The target is acylneuraminate cytidylyltransferase from Stappiaceae.

Target sequence: MKCIAIVPARGGSKGVPGKNLRPLAGKPLIGWTIEAAREVAGLDDIIVSTDDPEIAGVARTFGASVPFIRPADLAADNVHAIHVILHCLDWLEEQGRLPDAIMMILPTSPLRRAWHIRQALQAFMEDPGCPVISVYRSLTPMISFRWLEAGRLVPVAAAETMNLQRQDLKPLYGVNGSIYIAPPEVLRRHGTFHTEEARPFVMDRLHSLDINSLDDFAMAEHLLKSPDFDLDKSLLAEEETR

Starting minibinder sequence: SSEKEEIAAILRRLMRVAIIEYMELKPLIRIADGDDDYDDEDNDFDEDADNDNSRGLRRPLKRVMATFYVLLPLLNAL

Computed backbone of the complex, before any changes:
Amino acid sequence: MKCIAIVPARGGSKGVPGKNLRPLAGKPLIGWTIEAAREVAGLDDIIVSTDDPEIAGVARTFGASVPFIRPADLAADNVHAIHVILHCLDWLEEQGRLPDAIMMILPTSPLRRAWHIRQALQAFMEDPGCPVISVYRSLTPMISFRWLEAGRLVPVAAAETMNLQRQDLKPLYGVNGSIYIAPPEVLRRHGTFHTEEARPFVMDRLHSLDINSLDDFAMAEHLLKSPDFDLDKSLLAEEETR
Amino acid sequence: SSEKEEIAAILRRLMRVAIIEYMELKPLIRIADGDDDYDDEDNDFDEDADNDNSRGLRRPLKRVMATFYVLLPLLNAL
Repeated sequence: MKCIAIVPARGGSKGVPGKNLRPLAGKPLIGWTIEAAREVAGLDDIIVSTDDPEIAGVARTFGASVPFIRPADLAADNVHAIHVILHCLDWLEEQGRLPDAIMMILPTSPLRRAWHIRQALQAFMEDPGCPVISVYRSLTPMISFRWLEAGRLVPVAAAETMNLQRQDLKPLYGVNGSIYIAPPEVLRRHGTFHTEEARPFVMDRLHSLDINSLDDFAMAEHLLKSPDFDLDKSLLAEEETR
Repeated sequence: SSEKEEIAAILRRLMRVAIIEYMELKPLIRIADGDDDYDDEDNDFDEDADNDNSRGLRRPLKRVMATFYVLLPLLNAL
């Protein structure tokens, strides 16, 4: 089975300028994702899709391919990542390189490690017609939250859920933005990774930290410098006992 | 040194709890603000925004961030 990883990384980040190249613990943000992917033998290529020549150059020094420059209209602020993925699929097909599976890995998940990628790919291969999406177990019950609308408290959770006690709530999982895997035909047919057949790959909460702000950089840097972060057996043991 | 190692482990645990609490609040603030696409490549987050729909969530967010920033220099001093 051929699987190609695609790393979307445009140059025009609004919130954190130059986010994809900003250093995290001495390494450009995108470098963490590329290095993790390069350790995975099951990936036939790692393609960075970018409009920015500086990002392209740095990505190549970390061992990713940048076989095209992303068209400017696909690098605009309001363009969903799926369109970036579909553009890359079209290019791969034109080159006679259409894979059996596409993996999208975002640079804003620098704490996703090679073993997460390997395990997610392994989970995908168990049922390769269905997307796999990485998630984390949320601890916060939605029934505890309210919108404030025009001076009124409006429940976030559905009405039927509001009568349940905490122990009776279904487990809640958040999409962490870290790993998305799907076959090209599913992506083209549905225009999304998020189909009704999508299966979870569960990651621990701390490795699920995504970078959207300078505070996220500070938190990620702290975790990366922690001597036991990648070896926290309590988190891994809980996942392994199921 | 053993006492310092014990204190450092406690500080790291408390900082991890703060990070987890921060991560639980972020998606709810995004939902309140109408920003619900987490697989977007530039889905930036402004902790200092003052939006009516998310104001009640942003106050505890700022508290857990402050907890992290108080603990970090204490750990670094060890």

All structures and binding outcomes described here are computed predictions rather than measurements.

## Round 1: Position 47

Problem: The binder's loop residue Glu47 hydrogen-bonds to target Ser213 and lies against target Asp215, with Asp216 also close. What does changing glutamate 47 to serine do?

Solution: Predicted binding is about level with the parent, the best design so far, so the starting sequence stays. Ser47 hydrogen-bonds to target Asp215. Relief from like-charge repulsion may be offset by losing the Ser213 bond.

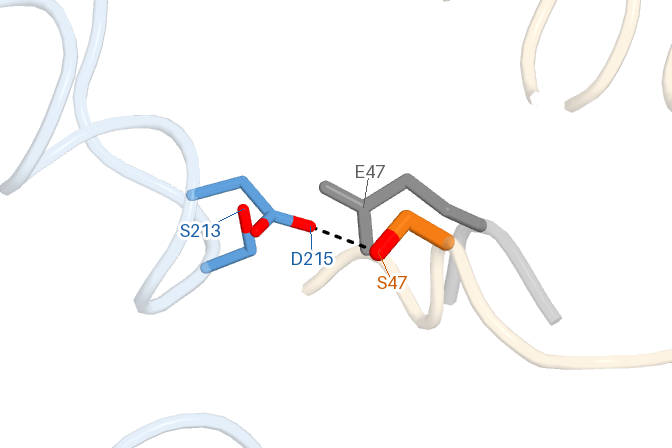
Glutamate 47 (gray) to serine (orange), with target Ser213 and Asp215 in blue. The close-ups each come from a single predicted structure, whose polar contacts are dashed; the text goes by what most predictions agree on, which may be fewer bonds.

## Round 2: Positions 16, 20 and 45

Problem: In the binder's first helix, Arg16 forms salt bridges with target Asp228 and Asp232, hydrogen-bonds to Ser226 and touches Leu206. Binder Ile20 rests on target Arg205 and Leu206, and loop residue Phe45 shares a backbone hydrogen bond with target Asn212. What follows from changing arginine 16 to proline, isoleucine 20 to threonine and phenylalanine 45 to methionine?

Solution: The variant is predicted to bind far more weakly and is dropped. Pro16 only grazes target Leu206, Thr20 keeps just Arg205, and Met45 loses the backbone bond. Lost salt bridges and a proline within a helix are plausible causes, though no replacement is tested alone.

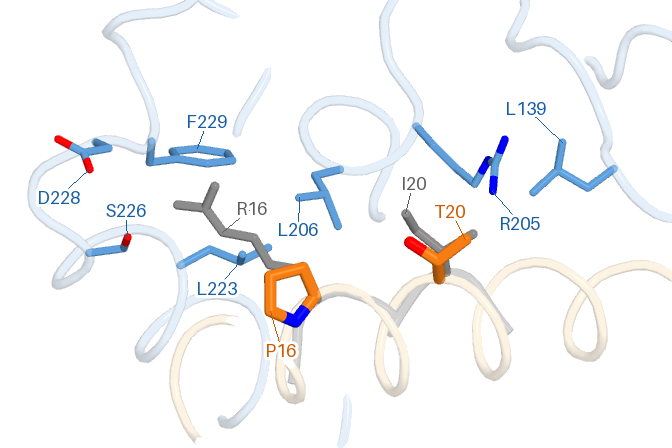
Arginine 16 to proline and isoleucine 20 to threonine, with target Arg205, Leu206, Ser226 and Asp228.

## Round 3: Position 20

Problem: Binder Ile20 lies against target Arg205 and Leu206. Does changing isoleucine 20 to leucine matter?

Solution: Predicted binding hardly moves, and the parent stays. Leu20 reaches both target residues, suggesting that either hydrophobic shape fits, although binder Glu24 loses some hydrogen bonds.

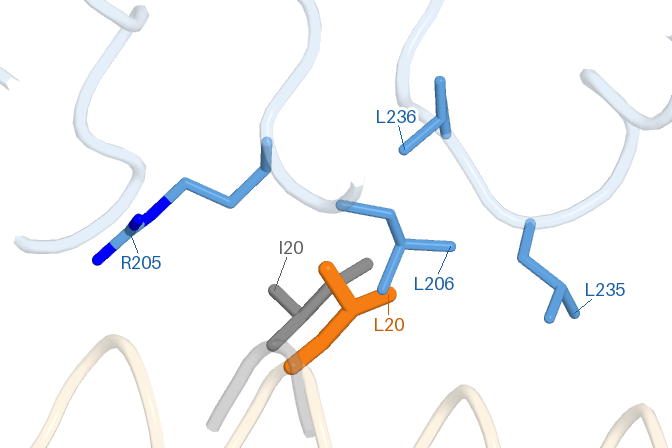
Isoleucine 20 to leucine, with target Arg205 and Leu206.

## Round 4: Positions 23, 68 and 69

Problem: Binder Met23 nestles against target Arg205, Ser208 and Leu209. In the second helix, Phe68 covers target Ala218, Met219 and His222, while Tyr69 touches target Ala218 and hydrogen-bonds to Asp215. What happens on changing methionine 23 to tyrosine, phenylalanine 68 to tyrosine and tyrosine 69 to leucine?

Solution: This design is predicted to bind much more weakly and is discarded. It cannot be placed reliably on the target, so its contacts are unknown. Crowding at 23 or 68 and the missing hydroxyl at 69 are only possibilities.

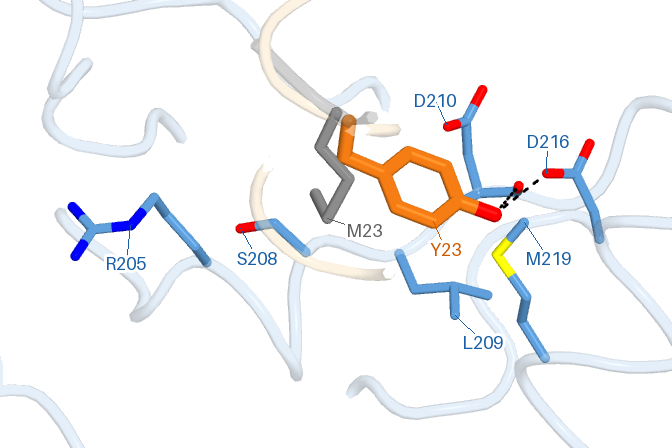
Methionine 23 to tyrosine, with target Arg205, Ser208 and Leu209.

## Round 5: Positions 41, 42 and 75

Problem: In the binder's loop, Glu41 forms a salt bridge with target Arg70 and hydrogen-bonds to the backbone of Ala9 and Arg10. Binder Asp42 pairs with target Arg10 and touches Ser13, while Leu75, in the second helix, brushes target His222. What comes of changing glutamate 41 to aspartate, aspartate 42 to tryptophan and leucine 75 to histidine?

Solution: The parent stays, as the variant is predicted to bind more weakly. The binder shifts, Asp41 pairs with target Arg10 instead of Arg70, Trp42 finds no lasting partner, and His75 remains peripheral. Shortening one acid and removing the other probably spoils the fit to these arginines.

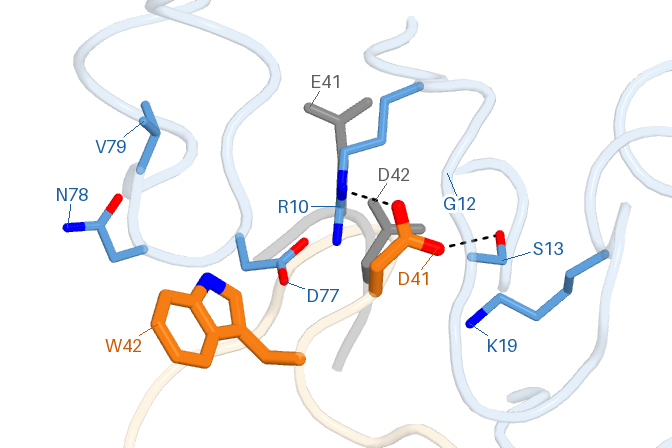
Glutamate 41 to aspartate and aspartate 42 to tryptophan, with target Arg10 and Ser13 and the old binder overlaid on the new pose.

## Round 6: Position 43

Problem: Binder Asn43 hydrogen-bonds through its backbone to target Asn212. What is the effect of changing asparagine 43 to tyrosine?

Solution: Binding is predicted to be similar, and the replacement is not kept. Tyr43 preserves the bond, as a backbone contact would allow, and leans on Asn212. Binder Arg30 loses its bond to that residue while Asp39 gains contacts, so the changes may cancel.

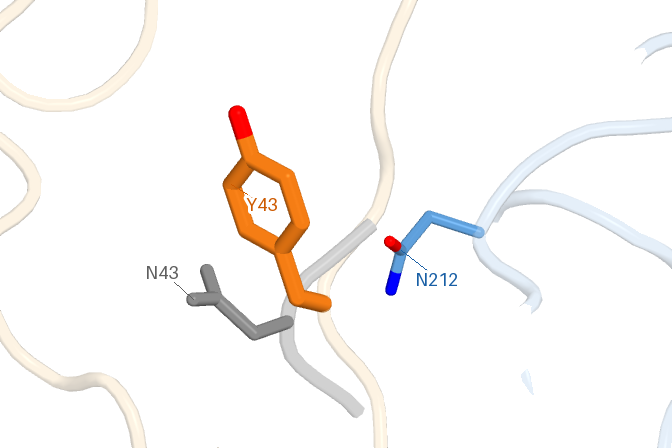
Asparagine 43 to tyrosine, with target Asn212.

## Round 7: Position 38

Problem: Binder Tyr38, in the loop, only skims target Leu106, Val175, Gly177 and Tyr180. What does changing tyrosine 38 to phenylalanine do?

Solution: Predicted binding is essentially unchanged, so Tyr38 stays. Phe38 settles against target Val175, but neither that contact nor the hydroxyl seems to count for much.

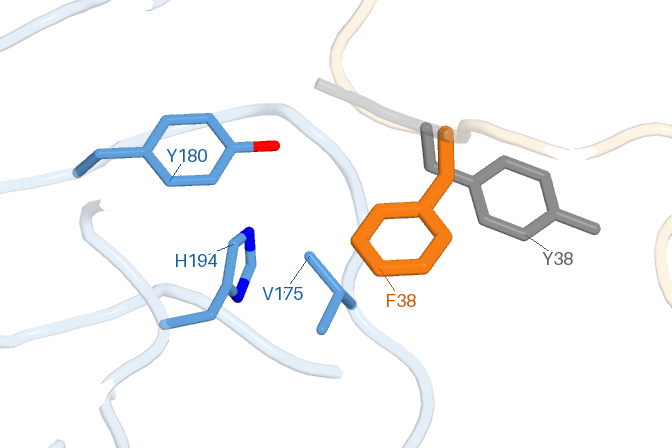
Tyrosine 38 to phenylalanine, with target Val175, Tyr180 and His194.

## Round 8: Position 38 again

Problem: Binder Tyr38 still makes only glancing contacts around target Val175 and Tyr180. What about changing tyrosine 38 to proline?

Solution: The variant is predicted to bind more tightly and becomes the parent. Pro38 rests on target Val175, and its backbone hydrogen-bonds to Tyr180. Binder Asp39 gains a hydrogen bond to target Tyr180 and closer contact with His194. Phe38 also reached Val175, and round 6 gave the same Asp39 contacts without a net gain, so the likelier explanation is the backbone bond and a stiffer loop.

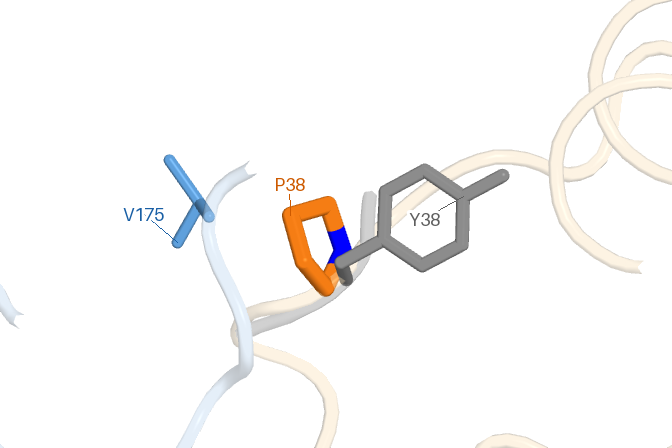
Tyrosine 38 to proline, with target Val175.

## Round 9: Positions 12, 22 and 39

Problem: In the first helix, Arg12 touches target Pro227, and Tyr22 lies on target Met219 and hydrogen-bonds to Asp216. Binder Asp39 hydrogen-bonds to target Tyr180 and His194. How does changing arginine 12 to asparagine, tyrosine 22 to lysine and aspartate 39 to leucine turn out?

Solution: Predicted to bind far more weakly, the variant is set aside. Asn12 makes little contact. Lys22 forms salt bridges with target Asp210 and Asp216, and Leu39 lies among target His80, Tyr180 and His194. The new contacts apparently cannot make up for losing the aromatic ring, the Asp39 hydrogen bonds and binder Ile20's packing, but the three effects cannot be separated.

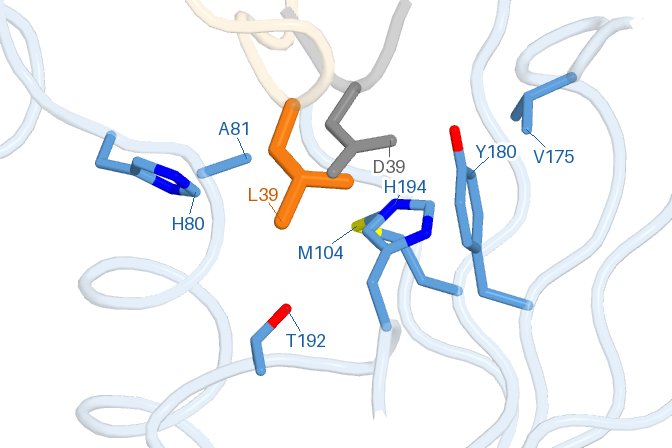
Aspartate 39 to leucine, with target His80, Ala81, Tyr180 and His194.

## Round 10: Positions 22, 38 and 45

Problem: Binder Tyr22 meets target Asp216 and Met219, Pro38 meets target Val175 and Tyr180, and Phe45 bonds to the backbone of target Asn212. What results from changing tyrosine 22 to proline, proline 38 to lysine and phenylalanine 45 to aspartate?

Solution: The combination is predicted to bind much more weakly and is not kept. No trustworthy pose emerges to explain why. Proline may distort the first helix, while removing it from 38 may loosen the loop.

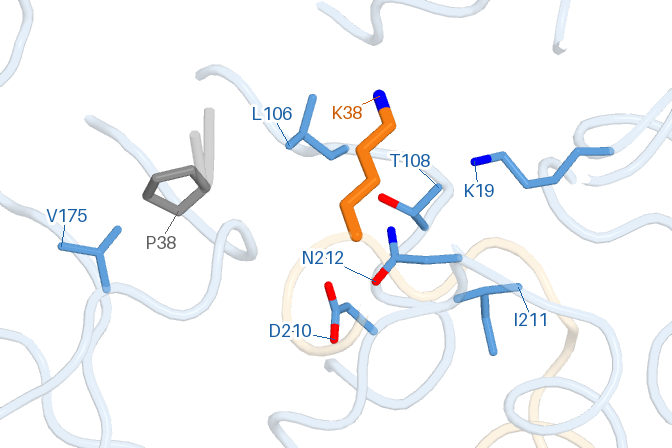
Proline 38 to lysine, overlaid on the earlier design's pose, with target Leu106, Thr108 and Val175.

## Round 11: Position 68

Problem: The ring of binder Phe68 spans target Ala218, Met219 and His222. What happens on changing phenylalanine 68 to threonine?

Solution: With this one replacement, the binder is predicted to bind far more weakly, so Phe68 stays. Thr68 scarcely reaches target Met219, and binder Tyr69 loses contact with target Ala218. A small polar side chain probably cannot cover this face of the target helix.

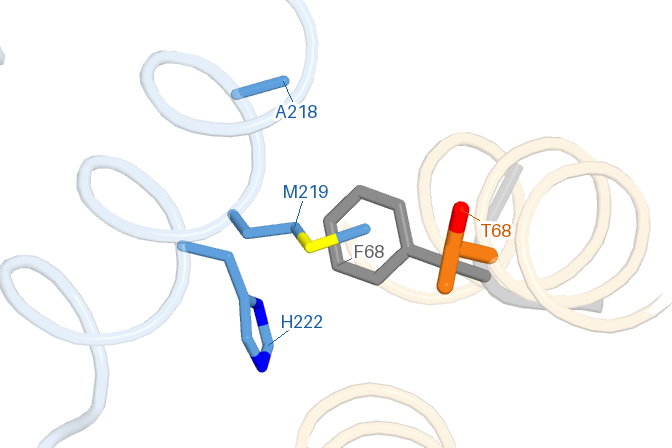
Phenylalanine 68 to threonine, with target Ala218, Met219 and His222.

## Round 12: Positions 43, 44 and 52

Problem: In the binder's loop, Asn43 makes its backbone bond to target Asn212, Asp44 hydrogen-bonds to target Gly15 and pairs with Lys19, and Asp52 has no regular partner. What follows from changing asparagine 43 to arginine, aspartate 44 to serine and aspartate 52 to proline?

Solution: This design is predicted to bind more tightly, and all three replacements pass into the parent. Arg43 forms a salt bridge with target Asp210 and a backbone hydrogen bond with Lys19. Ser44 makes only faint contact, and Pro52 has no stable one. The new bridge may help, as may a less acidic, more rigid loop, but no replacement can be credited alone.

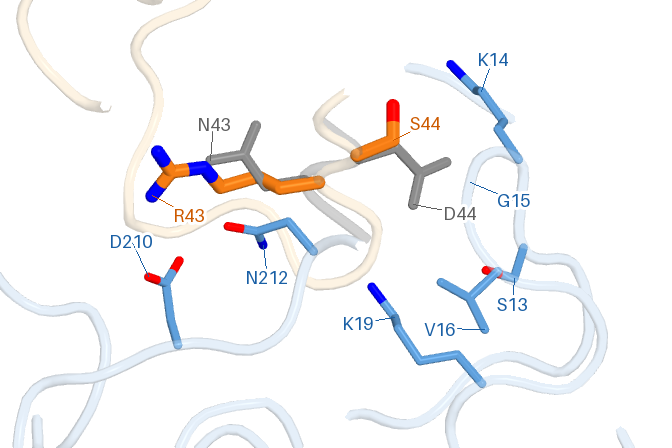
Asparagine 43 to arginine and aspartate 44 to serine, with target Gly15, Lys19, Asp210 and Asn212.

## Round 13: Positions 50, 55 and 62

Problem: Binder Asp50 in the loop and Arg55 and Lys62 in the second helix have no persistent target contacts. Does changing aspartate 50 to glutamate, arginine 55 to alanine and lysine 62 to arginine matter?

Solution: Predicted binding is comparable, and the parent is retained. The new residues also fail to engage the target, which probably explains the result.

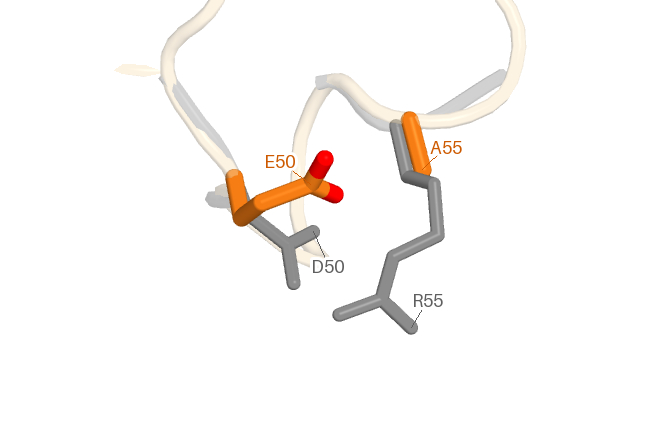
Aspartate 50 to glutamate and arginine 55 to alanine, with no target residue near enough to draw.

## Round 14: Position 70

Problem: Val70, in the binder's second helix, has no consistent target partner. What does changing valine 70 to serine do?

Solution: The variant is predicted to bind about as tightly as the parent, which stays. Ser70 likewise lies outside the interface. Binder Asp42 loses a hydrogen bond to target Ser13 at no apparent cost.

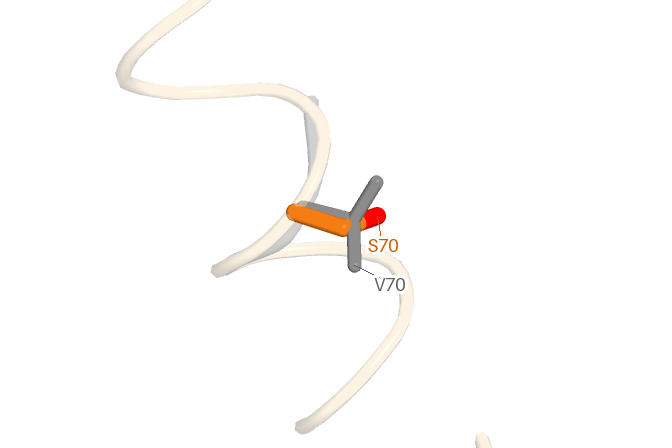
Valine 70 to serine, with no target residue close enough to show.

## Round 15: Position 65

Problem: Met65, in the binder's second helix, leans on target Asp215. What is the effect of changing methionine 65 to isoleucine?

Solution: Predicted binding holds steady, and Met65 is kept. Ile65 only brushes target Asp215 and Met219, suggesting that methionine's nonpolar contact with an acid contributes little.

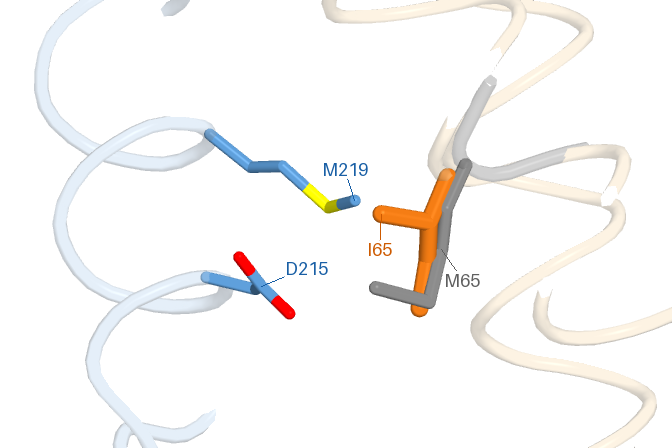
Methionine 65 to isoleucine, with target Asp215 and Met219.

## Round 16: Positions 30, 60 and 65

Problem: Arg30 in the binder's first helix hydrogen-bonds to target Asn212. In the second, Pro60 lacks a regular partner and Met65 touches target Asp215. What comes of changing arginine 30 to phenylalanine, proline 60 to arginine and methionine 65 to isoleucine?

Solution: There is little change in predicted binding, and the parent stands. Phe30 lies against target Asn212, Ile65 meets target Asp215, and Arg60 stays unengaged. Added contacts around Asn212 may compensate for the lost hydrogen bond.

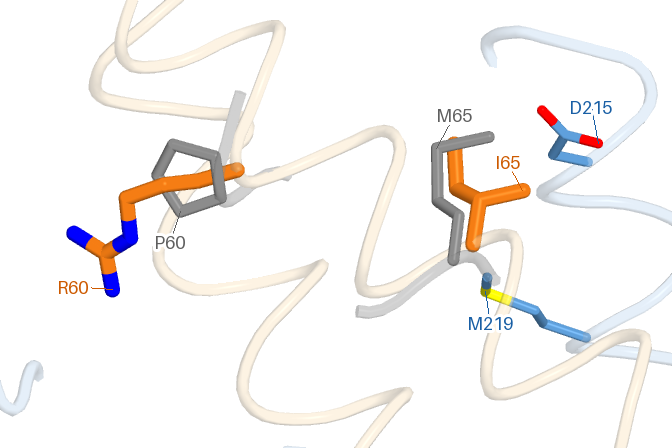
Methionine 65 to isoleucine and proline 60 to arginine, with target Asp215 and Met219.

## The resulting design

The best design comes from round 12 and carries tyrosine 38 to proline, asparagine 43 to arginine, aspartate 44 to serine and aspartate 52 to proline. It is predicted to bind far more tightly than the starting design.

Final sequence: SSEKEEIAAILRRLMRVAIIEYMELKPLIRIADGDDDPDDEDRSFDEDADNPNSRGLRRPLKRVMATFYVLLPLLNAL

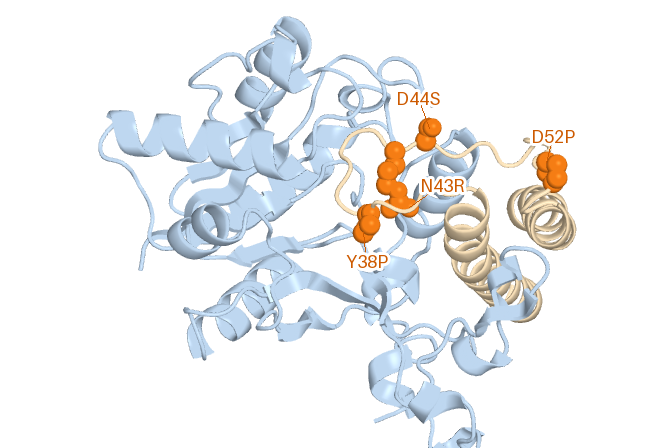
The final complex, with the target pale blue, the binder pale orange and side chains that differ from the start as orange spheres.

## What the target wants

The predictions favor large nonpolar side chains against the target's helices. The clearest case is binder Phe68, over target Ala218, Met219 and His222. Binder Ile19, Ile20, Tyr22, Met23 and Tyr69 extend this surface, and leucine also serves at 20.

Around it, the modelled interface matches charges: binder Arg16 with target Asp228 and Asp232, binder Lys26 and Arg43 with target Asp210, and binder Glu41 and Asp42 with target Arg70 and Arg10. None of these pairs is tested in isolation. In the loop, the predictions favor Pro38 beside a hydrogen-bonding Asp39, and Arg43, Ser44 and Pro52 as a set. Positions 30, 47, 50, 55, 60, 62, 65 and 70 tolerate the replacements tried.

The predictions argue against a small polar residue at 68. Less directly, since these come in combinations, they argue against prolines in the first helix, disturbing the acids at 39, 41 and 42, and giving up the ring of Tyr22 for extra salt bridges.